Changes to a minibinder against a Ditrysia lipocalin-family protein

The target was a lipocalin/cytosolic fatty-acid binding domain-containing protein from Ditrysia.

Target sequence: MLIKHLIFAASFCVVHAYFTLPGKCPADVQLQQEFRLADFFGKWYQAYHYSSDEQQQNNCSVLELQTKPSGIYLNQSRIDRGLFHRYSIAKLEIPSNLEDAAKLNVKFFFENAPRRLRIRRYPFSVLATNYQYYATVYTCQYSPLTDKHFIYIWILSRNPILNDVSKELATKPLSQLGIDVTKIKKDDLTRCTPKYYEDSQTEPMTFRYPVPV

Starting binder sequence: RRSLDDLSDDQVDSYWFAVSHYAANQRSGDEELDELMDRIYDAADRGDADEFEDVLFEILDYIEAEEAAQ

A model of the two together, with the target as the first chain:
Amino acid sequence: MLIKHLIFAASFCVVHAYFTLPGKCPADVQLQQEFRLADFFGKWYQAYHYSSDEQQQNNCSVLELQTKPSGIYLNQSRIDRGLFHRYSIAKLEIPSNLEDAAKLNVKFFFENAPRRLRIRRYPFSVLATNYQYYATVYTCQYSPLTDKHFIYIWILSRNPILNDVSKELATKPLSQLGIDVTKIKKDDLTRCTPKYYEDSQTEPMTFRYPVPV
Amino acid sequence: RRSLDDLSDDQVDSYWFAVSHYAANQRSGDEELDELMDRIYDAADRGDADEFEDVLFEILDYIEAEEAAQ
């Protein structure tokens, strides 16, 4: 009885920190010029994220881009509310146009989802990166139901701590998005142990989450 | 109008994104939305496509009413 109530409460307390703005997604967002996907591969720590939620809910968020024989994949791992190890795996879709090279999409396959929701695609747009230190990535979803759009921003770092110069460079392109940059939240990665990333058993994120976050 | 067959895959995905985001970002204590979400997840787990669709439209109506009240 108590365990069931705790499980339900934990499920209902999961919050995804999309920023909400009226209207449609911004048009004509300028992306990383001359984007080189091969230099973008490897591990990225989420050093900052954009959140409308006052409470810290996600820890140790790590993204990794890697090639496999079947394609290029984005693997995300994190700890929700300090307790629940989550992961997601998406296949990267690359635009055929070199001018749009940074306008990536991620495709999730949810085997156990209702048929109409088994394959879901989301933008994964690289706004800026120097490949060696930082990257700024954004996604936007429009809801006709509410006439609002929802933005999530990853400020990624090759190291668990992003230096101040890289942080300034990473935040500069956000002015195009019509957001309050003071609401960017720092992720505390100093308490994440290396074994946590290497040996942890994690649960896959399902279609129930408002992915890609 | 109240059938997923009348909607494109993009529209269905957009609706599900809005539902899942709304449920994930609600303040605690919205028992009506919580019960609706429990019902739709249960229908999905059982593979009951008709019940899934019916509850989805109930949730969309709920969200629309909540947004209009603001």
């Amino acid at each position: 009885m108590l365990i069931k109530h705790l499980i339900f409460a934990a499920s209902f307390c999961v919050v995804h920190a999309y920023f909400t703005l009226p209207g449609k997604c911004p048009a004509d967002v300028q992306l990383q010029q001359e984007f080189r996907l091969a230099d973008f591969f490897g591990k990225w720590y989420q050093a900052y994220h954009y959140s409308s939620d006052e409470q810290q809910q996600n820890n140790c968020s790590v993204l990794e881009l890697q090639t496999k024989p079947s394609g290029i994949y984005l693997n995300q791992s994190r700890i929700d509310r300090g307790l629940f190890h989550r992961y997601s795996i998406a296949k990267l879709e690359i635009p055929s146009n070199l001018e749009d090279a940074a306008k990536l999409n991620v495709k999730f396959f949810f085997e156990n989802a209702p048929r109409r929701l088994r394959i879901r695609r989301y933008p994964f747009s690289v706004l800026a990166t120097n490949y060696q230190y930082y990257a700024t990535v954004y996604t936007c979803q429009y809801s006709p139901l509410t006439d609002k759009h929802f933005i999530y921003i990853w400020i990624l770092s090759r190291n668990p701590i992003l230096n101040d110069v890289s942080k300034e460079l990473a935040t500069k392109p956000l002015s195009q998005l019509g957001i309050d940059v003071t609401k960017i939240k720092k992720d505390d990665l100093t308490r994440c142990t290396p074994k946590y990333y290497e040996d942890s058993q994690t649960e896959p994120m399902t279609f129930r989450y408002p992915v890609p976050v | 109008r109240r059938s997923l067959d009348d909607l494109s895959d993009d529209q269905v995905d957009s609706y599900w994104f809005a539902v899942s985001h709304y449920a994930a970002n609600q303040r605690s204590g919205d028992e009506e939305l919580d019960e609706l979400m429990d019902r739709i997840y249960d229908a999905a787990d059982r593979g009951d496509a008709d019940e899934f669709e019916d509850v989805l439209f109930e949730i969309l109506d709920y969200i629309e009413a909540e947004e209009a009240a603001q």

All structures and outcomes below were predicted rather than measured, and real binding may differ.

What p.Tyr41Leu did to predicted binding was weaken it. In the binder's second helix, Tyr41 had rested against target Arg208. Leucine still reached that arginine, but the binder shifted, its Ala44 leaving target Pro114 as its Phe52 met target Phe207. A flat ring may support the long arginine side chain better than a branched one does. The starting sequence remained the parent.

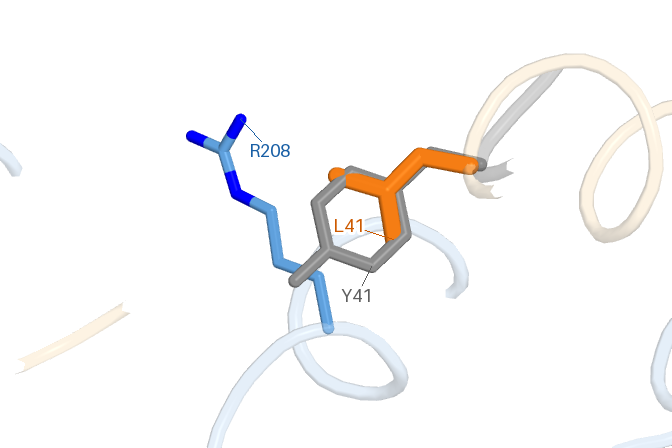
The p.Tyr41Leu site by target Arg208, with the old binder laid onto the new pose, the old side chain gray, the new one orange and target residues blue. These views use one predicted model apiece and draw its polar contacts as dashes; some don't hold up in repeat predictions, and the text doesn't count them.

Owing to p.Ala18Thr, the modelled complex strengthened. Ala18, in the binder's first helix, had only grazed target Ser143. Threonine sat against that serine and hydrogen-bonded to it, so the gain probably came from giving a polar neighbor a partner while adding little bulk. This design became the parent.

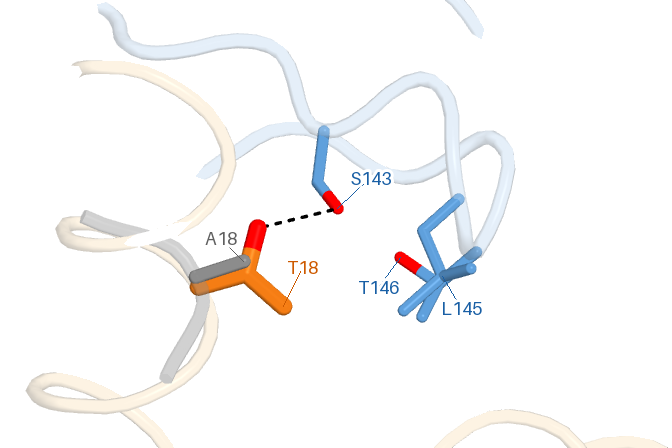
The p.Ala18Thr site with target Ser143, Leu145 and Thr146.

Next came p.Ser20Gln, with a predicted outcome of essentially no change in affinity. Like the serine, the longer glutamine lay against target Pro210, and it added hydrogen bonds to the backbone of target Phe207 and Arg208. Binder Tyr41 picked up target Phe207, while binder Phe17 lost Pro210. The new bonds may only have replaced bonds to water, and the parent was kept.

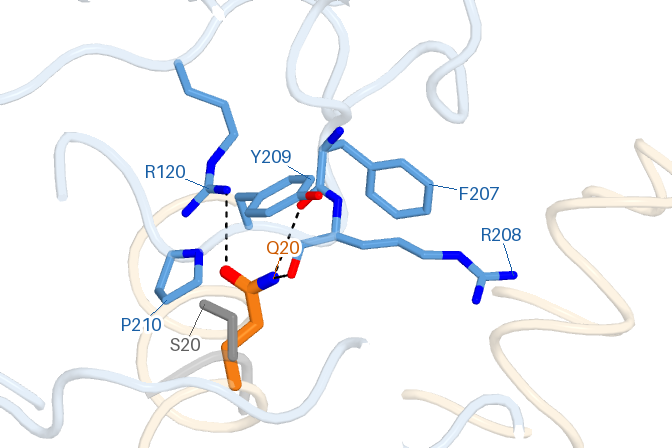
The p.Ser20Gln site with target Arg120 and Phe207 through Pro210.

Once p.Trp16Tyr/p.Ala49Glu was made, the predicted interaction stayed about as strong as the parent's. Binder Trp16 had touched target Leu117, Arg120 and Phe207 and hydrogen-bonded to the Phe207 backbone. In a shifted pose, the smaller tyrosine kept only Leu117 and Arg120. Glu49, in the third helix, reached target Pro114, where alanine had made no steady contact. A loss and a gain could have cancelled, and neither change was kept.

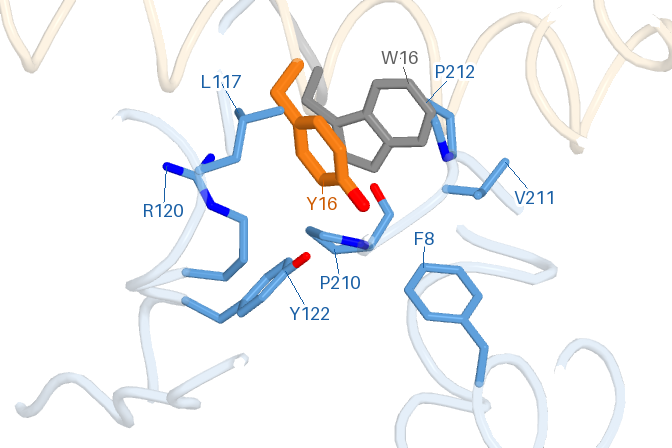
The p.Trp16Tyr site near target Leu117, Arg120 and Pro210, with the old binder laid onto the new pose.

For the p.Asp13His variant, the interface was expected to bind much as before. Binder Asp13 had formed a salt bridge with target Arg120. Histidine instead lay against that arginine and hydrogen-bonded to the backbone of target Arg116, apparently an even trade, which suggested that a negative charge was not essential here. The parent stood.

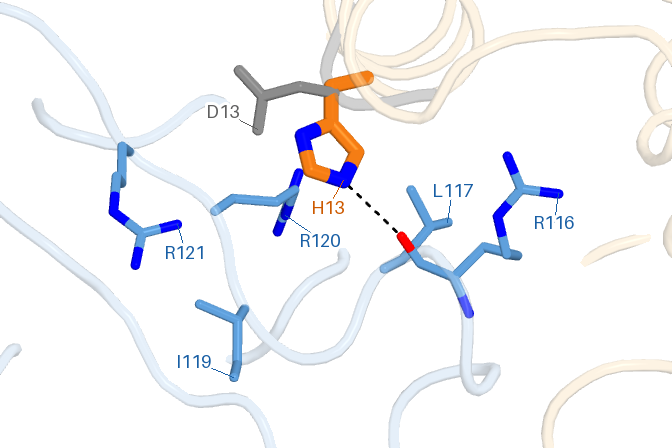
The p.Asp13His site with target Arg116, Leu117 and Ile119 through Arg121.

What p.Leu7Pro did to computed binding was weaken it sharply. Position 7, in the loop before the binder's first helix, kept its backbone hydrogen bond to target Arg116, but binder Leu4 lost its own. The pose moved, taking binder Trp16 off target Arg120 and binder Ser20 off target Pro210, and a new salt bridge from binder Glu53 to Arg116 did not compensate. Proline's rigid ring probably distorted the loop. The change was dropped.

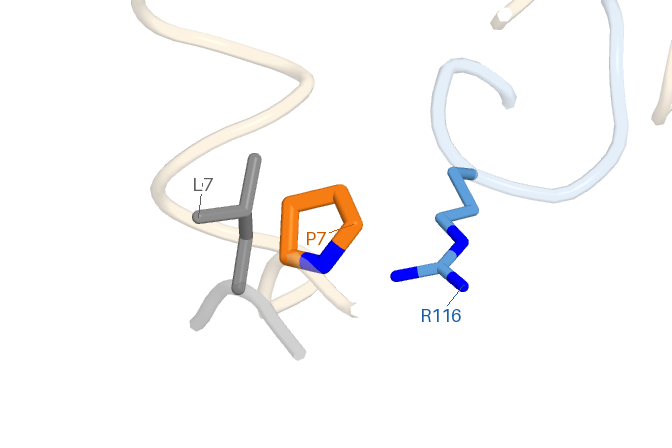
The p.Leu7Pro site by target Arg116, with the old binder laid onto the new pose.

Owing to p.Val12Ile/p.Ser14Asp, the predicted complex weakened. Both first-helix positions gained contact: Ile12 added target Leu117 to the valine's contact with Arg116, and Asp14 pressed on target Pro144, which serine had only brushed. However, the binder shifted, parting its Phe17 from target Pro210 and its Ile63 from target Leu145. Either the added bulk or a charge beside proline could have been responsible, and the pair was discarded.

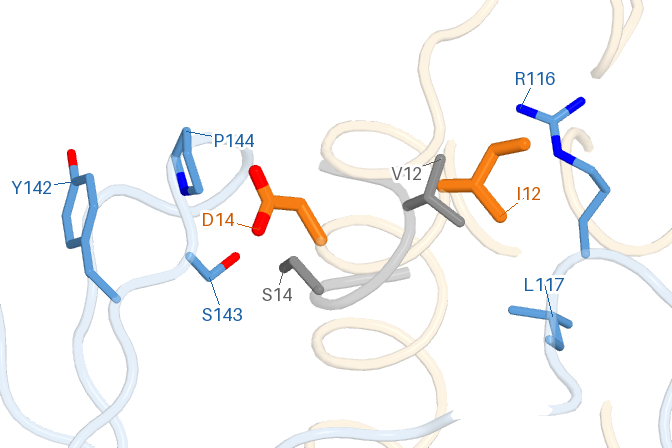
The p.Val12Ile/p.Ser14Asp sites with target Arg116, Leu117 and Tyr142 through Pro144.

For p.Ser20Gln/p.Gln26Tyr, the predicted outcome was no real change in affinity. Gln20 again lay against target Pro210, this time without the backbone hydrogen bonds, suggesting that those were not dependable. Position 26, in a binder loop, had no lasting contact with the target as glutamine or tyrosine. The parent was retained.

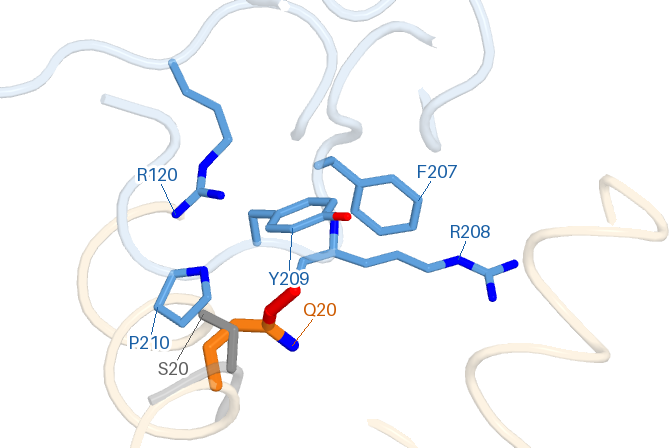
The p.Ser20Gln site beside target Arg120 and Phe207 through Pro210.

Once p.Glu64Arg was made, the modelled interaction was preserved, although the pose moved. Both side chains at this third-helix position leaned on target Leu145. That contact presumably used their carbon stems, which would explain why reversing the charge mattered so little. The change was not carried forward.

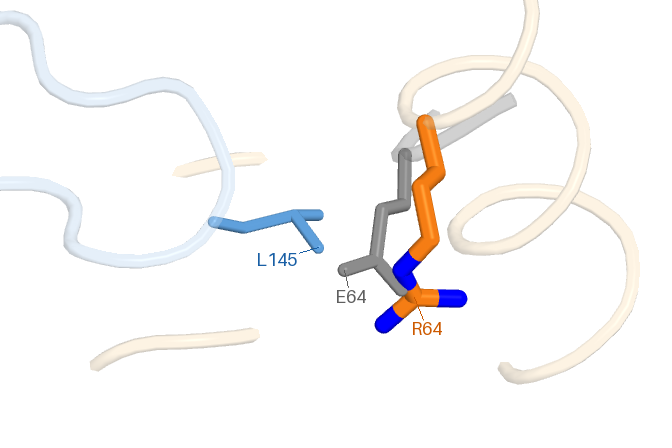
The p.Glu64Arg site with target Leu145.

For the p.Phe17Asn/p.Asp34Gly variant, the interface was predicted to bind better. Binder Phe17 had lain against target Gln141, Phe150 and Pro210. Asparagine kept Gln141 and hydrogen-bonded to target Arg120, while binder Tyr22 took up contact with Phe150 and binder His21 bonded to target Thr20. Binder Ile63 lost target Leu145. A small amide may suit the arginine and glutamine here better than a bulky ring. Position 34, in the second helix, had no steady target contact before or after, but the two changes were never tested apart. Both passed into the new parent.

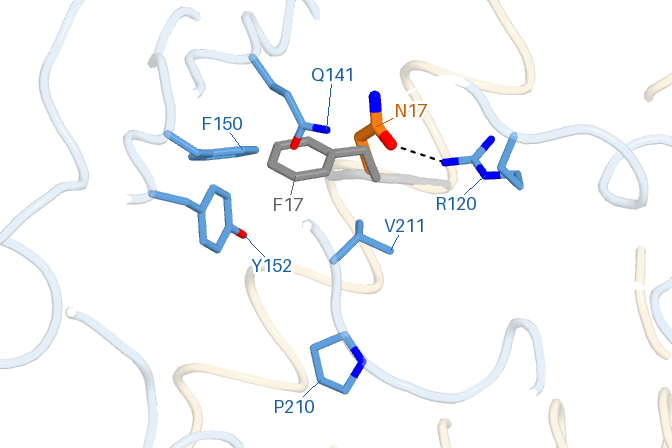
The p.Phe17Asn site with target Arg120, Gln141, Phe150, Tyr152 and Pro210.

What p.Arg27Gln/p.Phe52Tyr did to expected binding was weaken it greatly. Phe52, in the binder's third helix, had nestled against target Pro114, Leu117 and Phe207. Tyrosine lost Phe207, as did binder Trp16, and the shifted pose broke the bond from binder Asn17 to target Arg120. The added hydroxyl may have fitted this nonpolar patch poorly. Gln27, in a binder loop, only skimmed target Val15, though an indirect effect of removing the arginine could not be excluded. The pair was dropped.

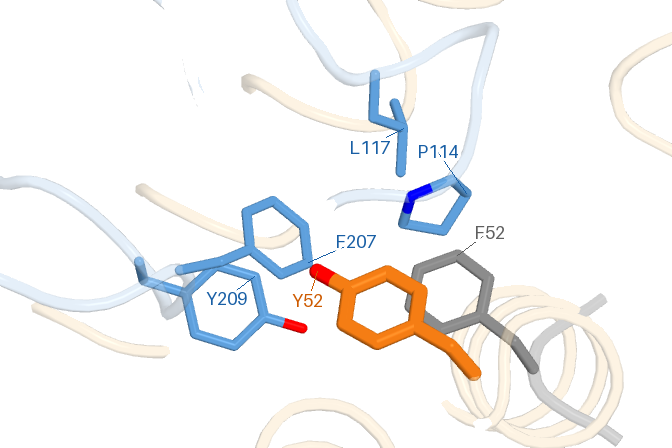
The p.Phe52Tyr site with target Pro114, Leu117, Phe207 and Tyr209.

Owing to p.Phe52Ile/p.Glu66Tyr, the complex was predicted neither to strengthen nor to weaken appreciably. Ile52 retained only target Pro114, and Tyr66 gave up the glutamate's faint contact with target Phe12. Binder Leu4 settled against target Arg116 and binder Asp5 formed a salt bridge with target Arg115, perhaps offsetting the losses. In this pairing, position 52 tolerated a smaller nonpolar side chain. The parent stayed.

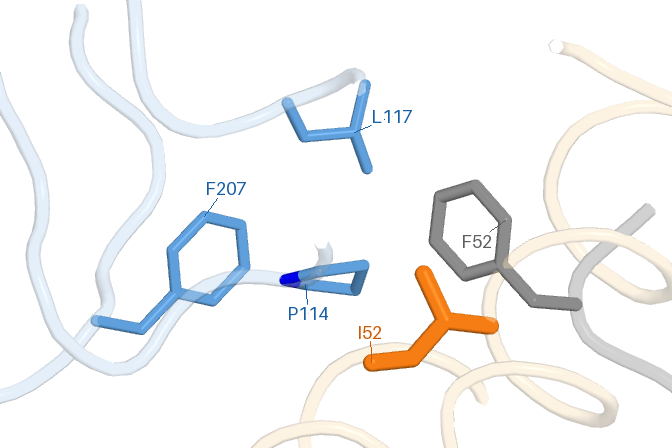
The p.Phe52Ile site with target Pro114, Leu117 and Phe207.

For p.Thr18His/p.Tyr41Phe, the predicted outcome was a large loss of affinity. Binder His18 still bonded to target Ser143, added a bond to target Tyr18 and also pressed on target Phe19, Leu145 and Thr146. The pose shifted, and binder Asn17 left target Gln141. Binder Phe41 stayed against target Phe207 and Arg208 but lacked the hydroxyl through which tyrosine had bonded to the Arg208 backbone. Crowding at 18, the missing bond at 41 or both could have been the cause, and neither change was kept.

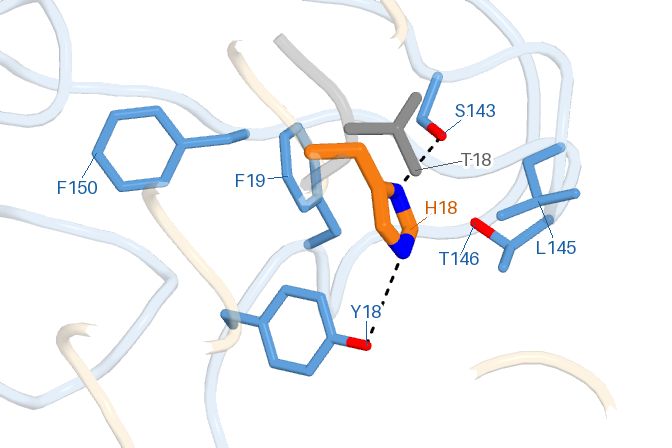
The p.Thr18His site with target Tyr18, Phe19, Ser143, Leu145, Thr146 and Phe150.

Once p.Ala24Arg was made, the computed interaction remained close to the parent's. Late in the binder's first helix, Ala24 had touched target Pro210 and made a backbone hydrogen bond to target Ser52. Arginine lost that bond and added contact with target Tyr209, but came near the positive charge of target Arg78. These effects may have balanced, and alanine was retained.

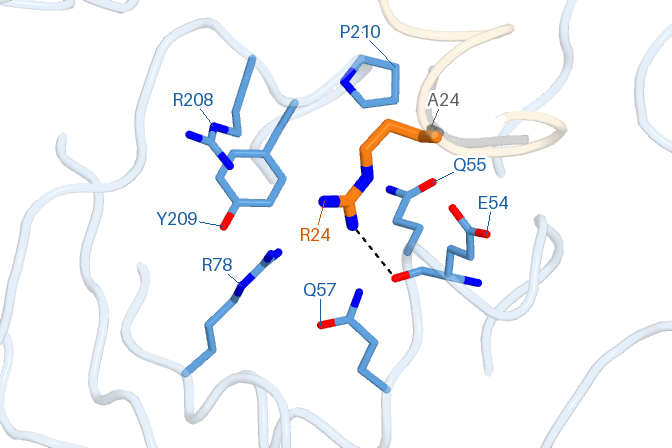
The p.Ala24Arg site with target Glu54, Arg78, Tyr209 and Pro210.

For the p.Leu4Asn/p.Leu60Phe variant, the interface was expected to bind far worse. Binder Asn4 lost the leucine's backbone hydrogen bond to target Arg116 and hardly reached that residue. In the third helix, Phe60 lay against target Leu145 as leucine had, while binder His21 lost its bond to target Thr20. As with p.Leu7Pro, disturbance of the binder's opening loop was a plausible cause, although the larger ring at 60 may have contributed. Both changes were discarded.

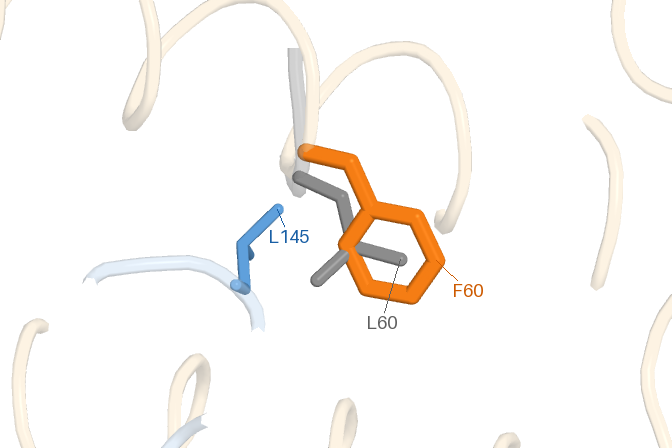
The p.Leu60Phe site with target Leu145.

What p.Asp13His/p.Ala49Glu did to predicted binding was strengthen it. Binder His13 again exchanged the Arg120 salt bridge for close contact with that target residue and a hydrogen bond to the Arg116 backbone. Binder Glu49 reached target Pro114 and bonded to the backbone of target Arg115. As the pose adjusted, binder His21 left target Thr20 for target Tyr18 and Pro210. On an earlier parent, neither His13 alone nor Glu49 with Tyr16 had helped, so the gain may have depended on their pairing or on the intervening changes. This design became the parent.

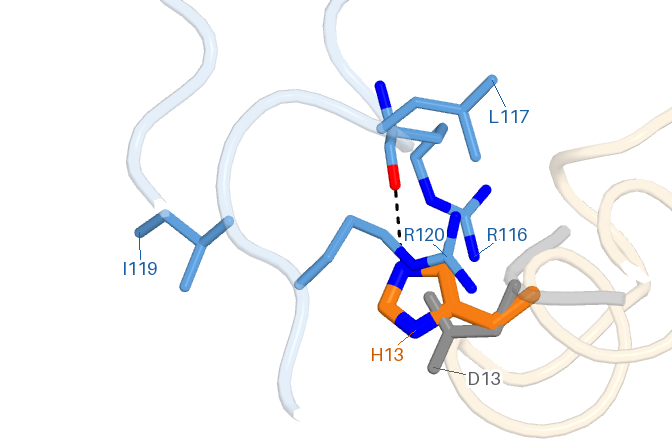
The p.Asp13His site with target Arg116, Leu117, Ile119 and Arg120.

Owing to p.Gln26Tyr/p.Leu60Gly, the modelled complex changed little in strength. Binder position 26 again made no steady contact, and Gly60 gave up nearly all of the leucine's contact with target Leu145. That contact therefore seemed to contribute little, and the parent was kept.

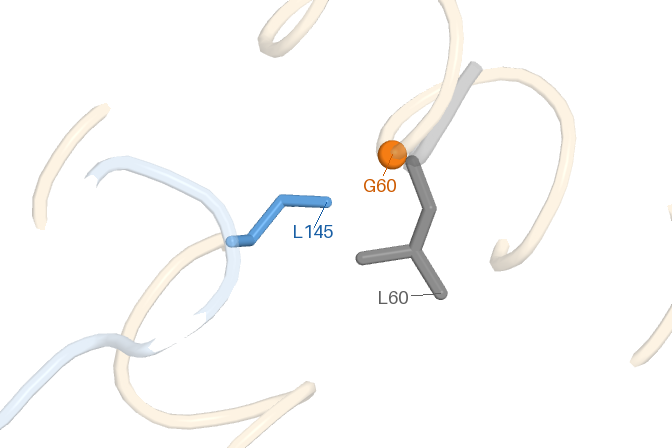
The p.Leu60Gly site with target Leu145.

The best design overall carried p.Asp13His/p.Phe17Asn/p.Ala18Thr/p.Asp34Gly/p.Ala49Glu. It was predicted to bind far better than the starting sequence, with a confidently modelled interface.

Final binder sequence: RRSLDDLSDDQVHSYWNTVSHYAANQRSGDEELGELMDRIYDAADRGDEDEFEDVLFEILDYIEAEEAAQ

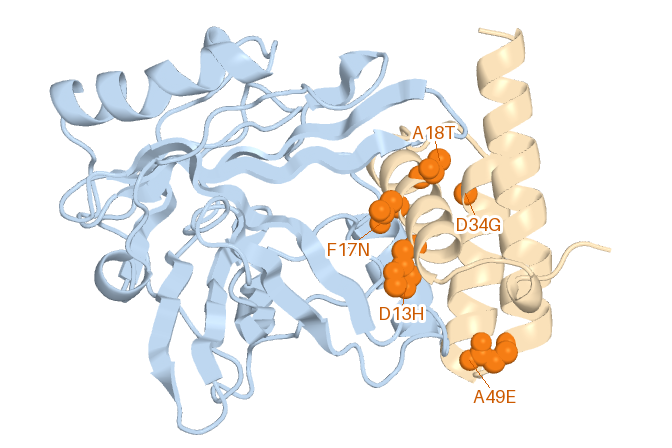
The whole final complex, with the target pale blue, the binder pale orange and the side chains that differ from the start as orange spheres.

The predictions favored a first helix that met the target's polar groups with compact hydrogen-bonding side chains: Thr18 at target Ser143, Asn17 at target Arg120 and Gln141, and His13 at the target's Arg116 backbone, accompanied by third-helix Glu49 at the Arg115 backbone. Only Thr18 improved predicted binding as a single change. The models also favored keeping binder Leu4 and Leu7, whose backbones held target Arg116, and Tyr41 against target Arg208. Binder Trp16 and Phe52 covered the nonpolar patch of target Pro114, Leu117 and Phe207, although Tyr16 and Ile52 were each tolerated in a pair. Binder Asp9, Asp45 and Glu67 formed salt bridges with target Arg116, Arg208 and Lys148, and His21 lay among target Tyr18, Phe150, Tyr152 and Pro210, but none of these was varied.

Binder positions 20, 24, 26 and 64 accepted the substitutions tried without a predicted gain. The predictions argued against proline at 7 and leucine at 41 and, less certainly because they came in pairs, against Asn4, Ile12, Asp14, His18, Gln27, Phe41, Tyr52 and Phe60. Extra contact at one position was a poor guide, since several designs that gained it lost contacts elsewhere and were predicted to bind worse.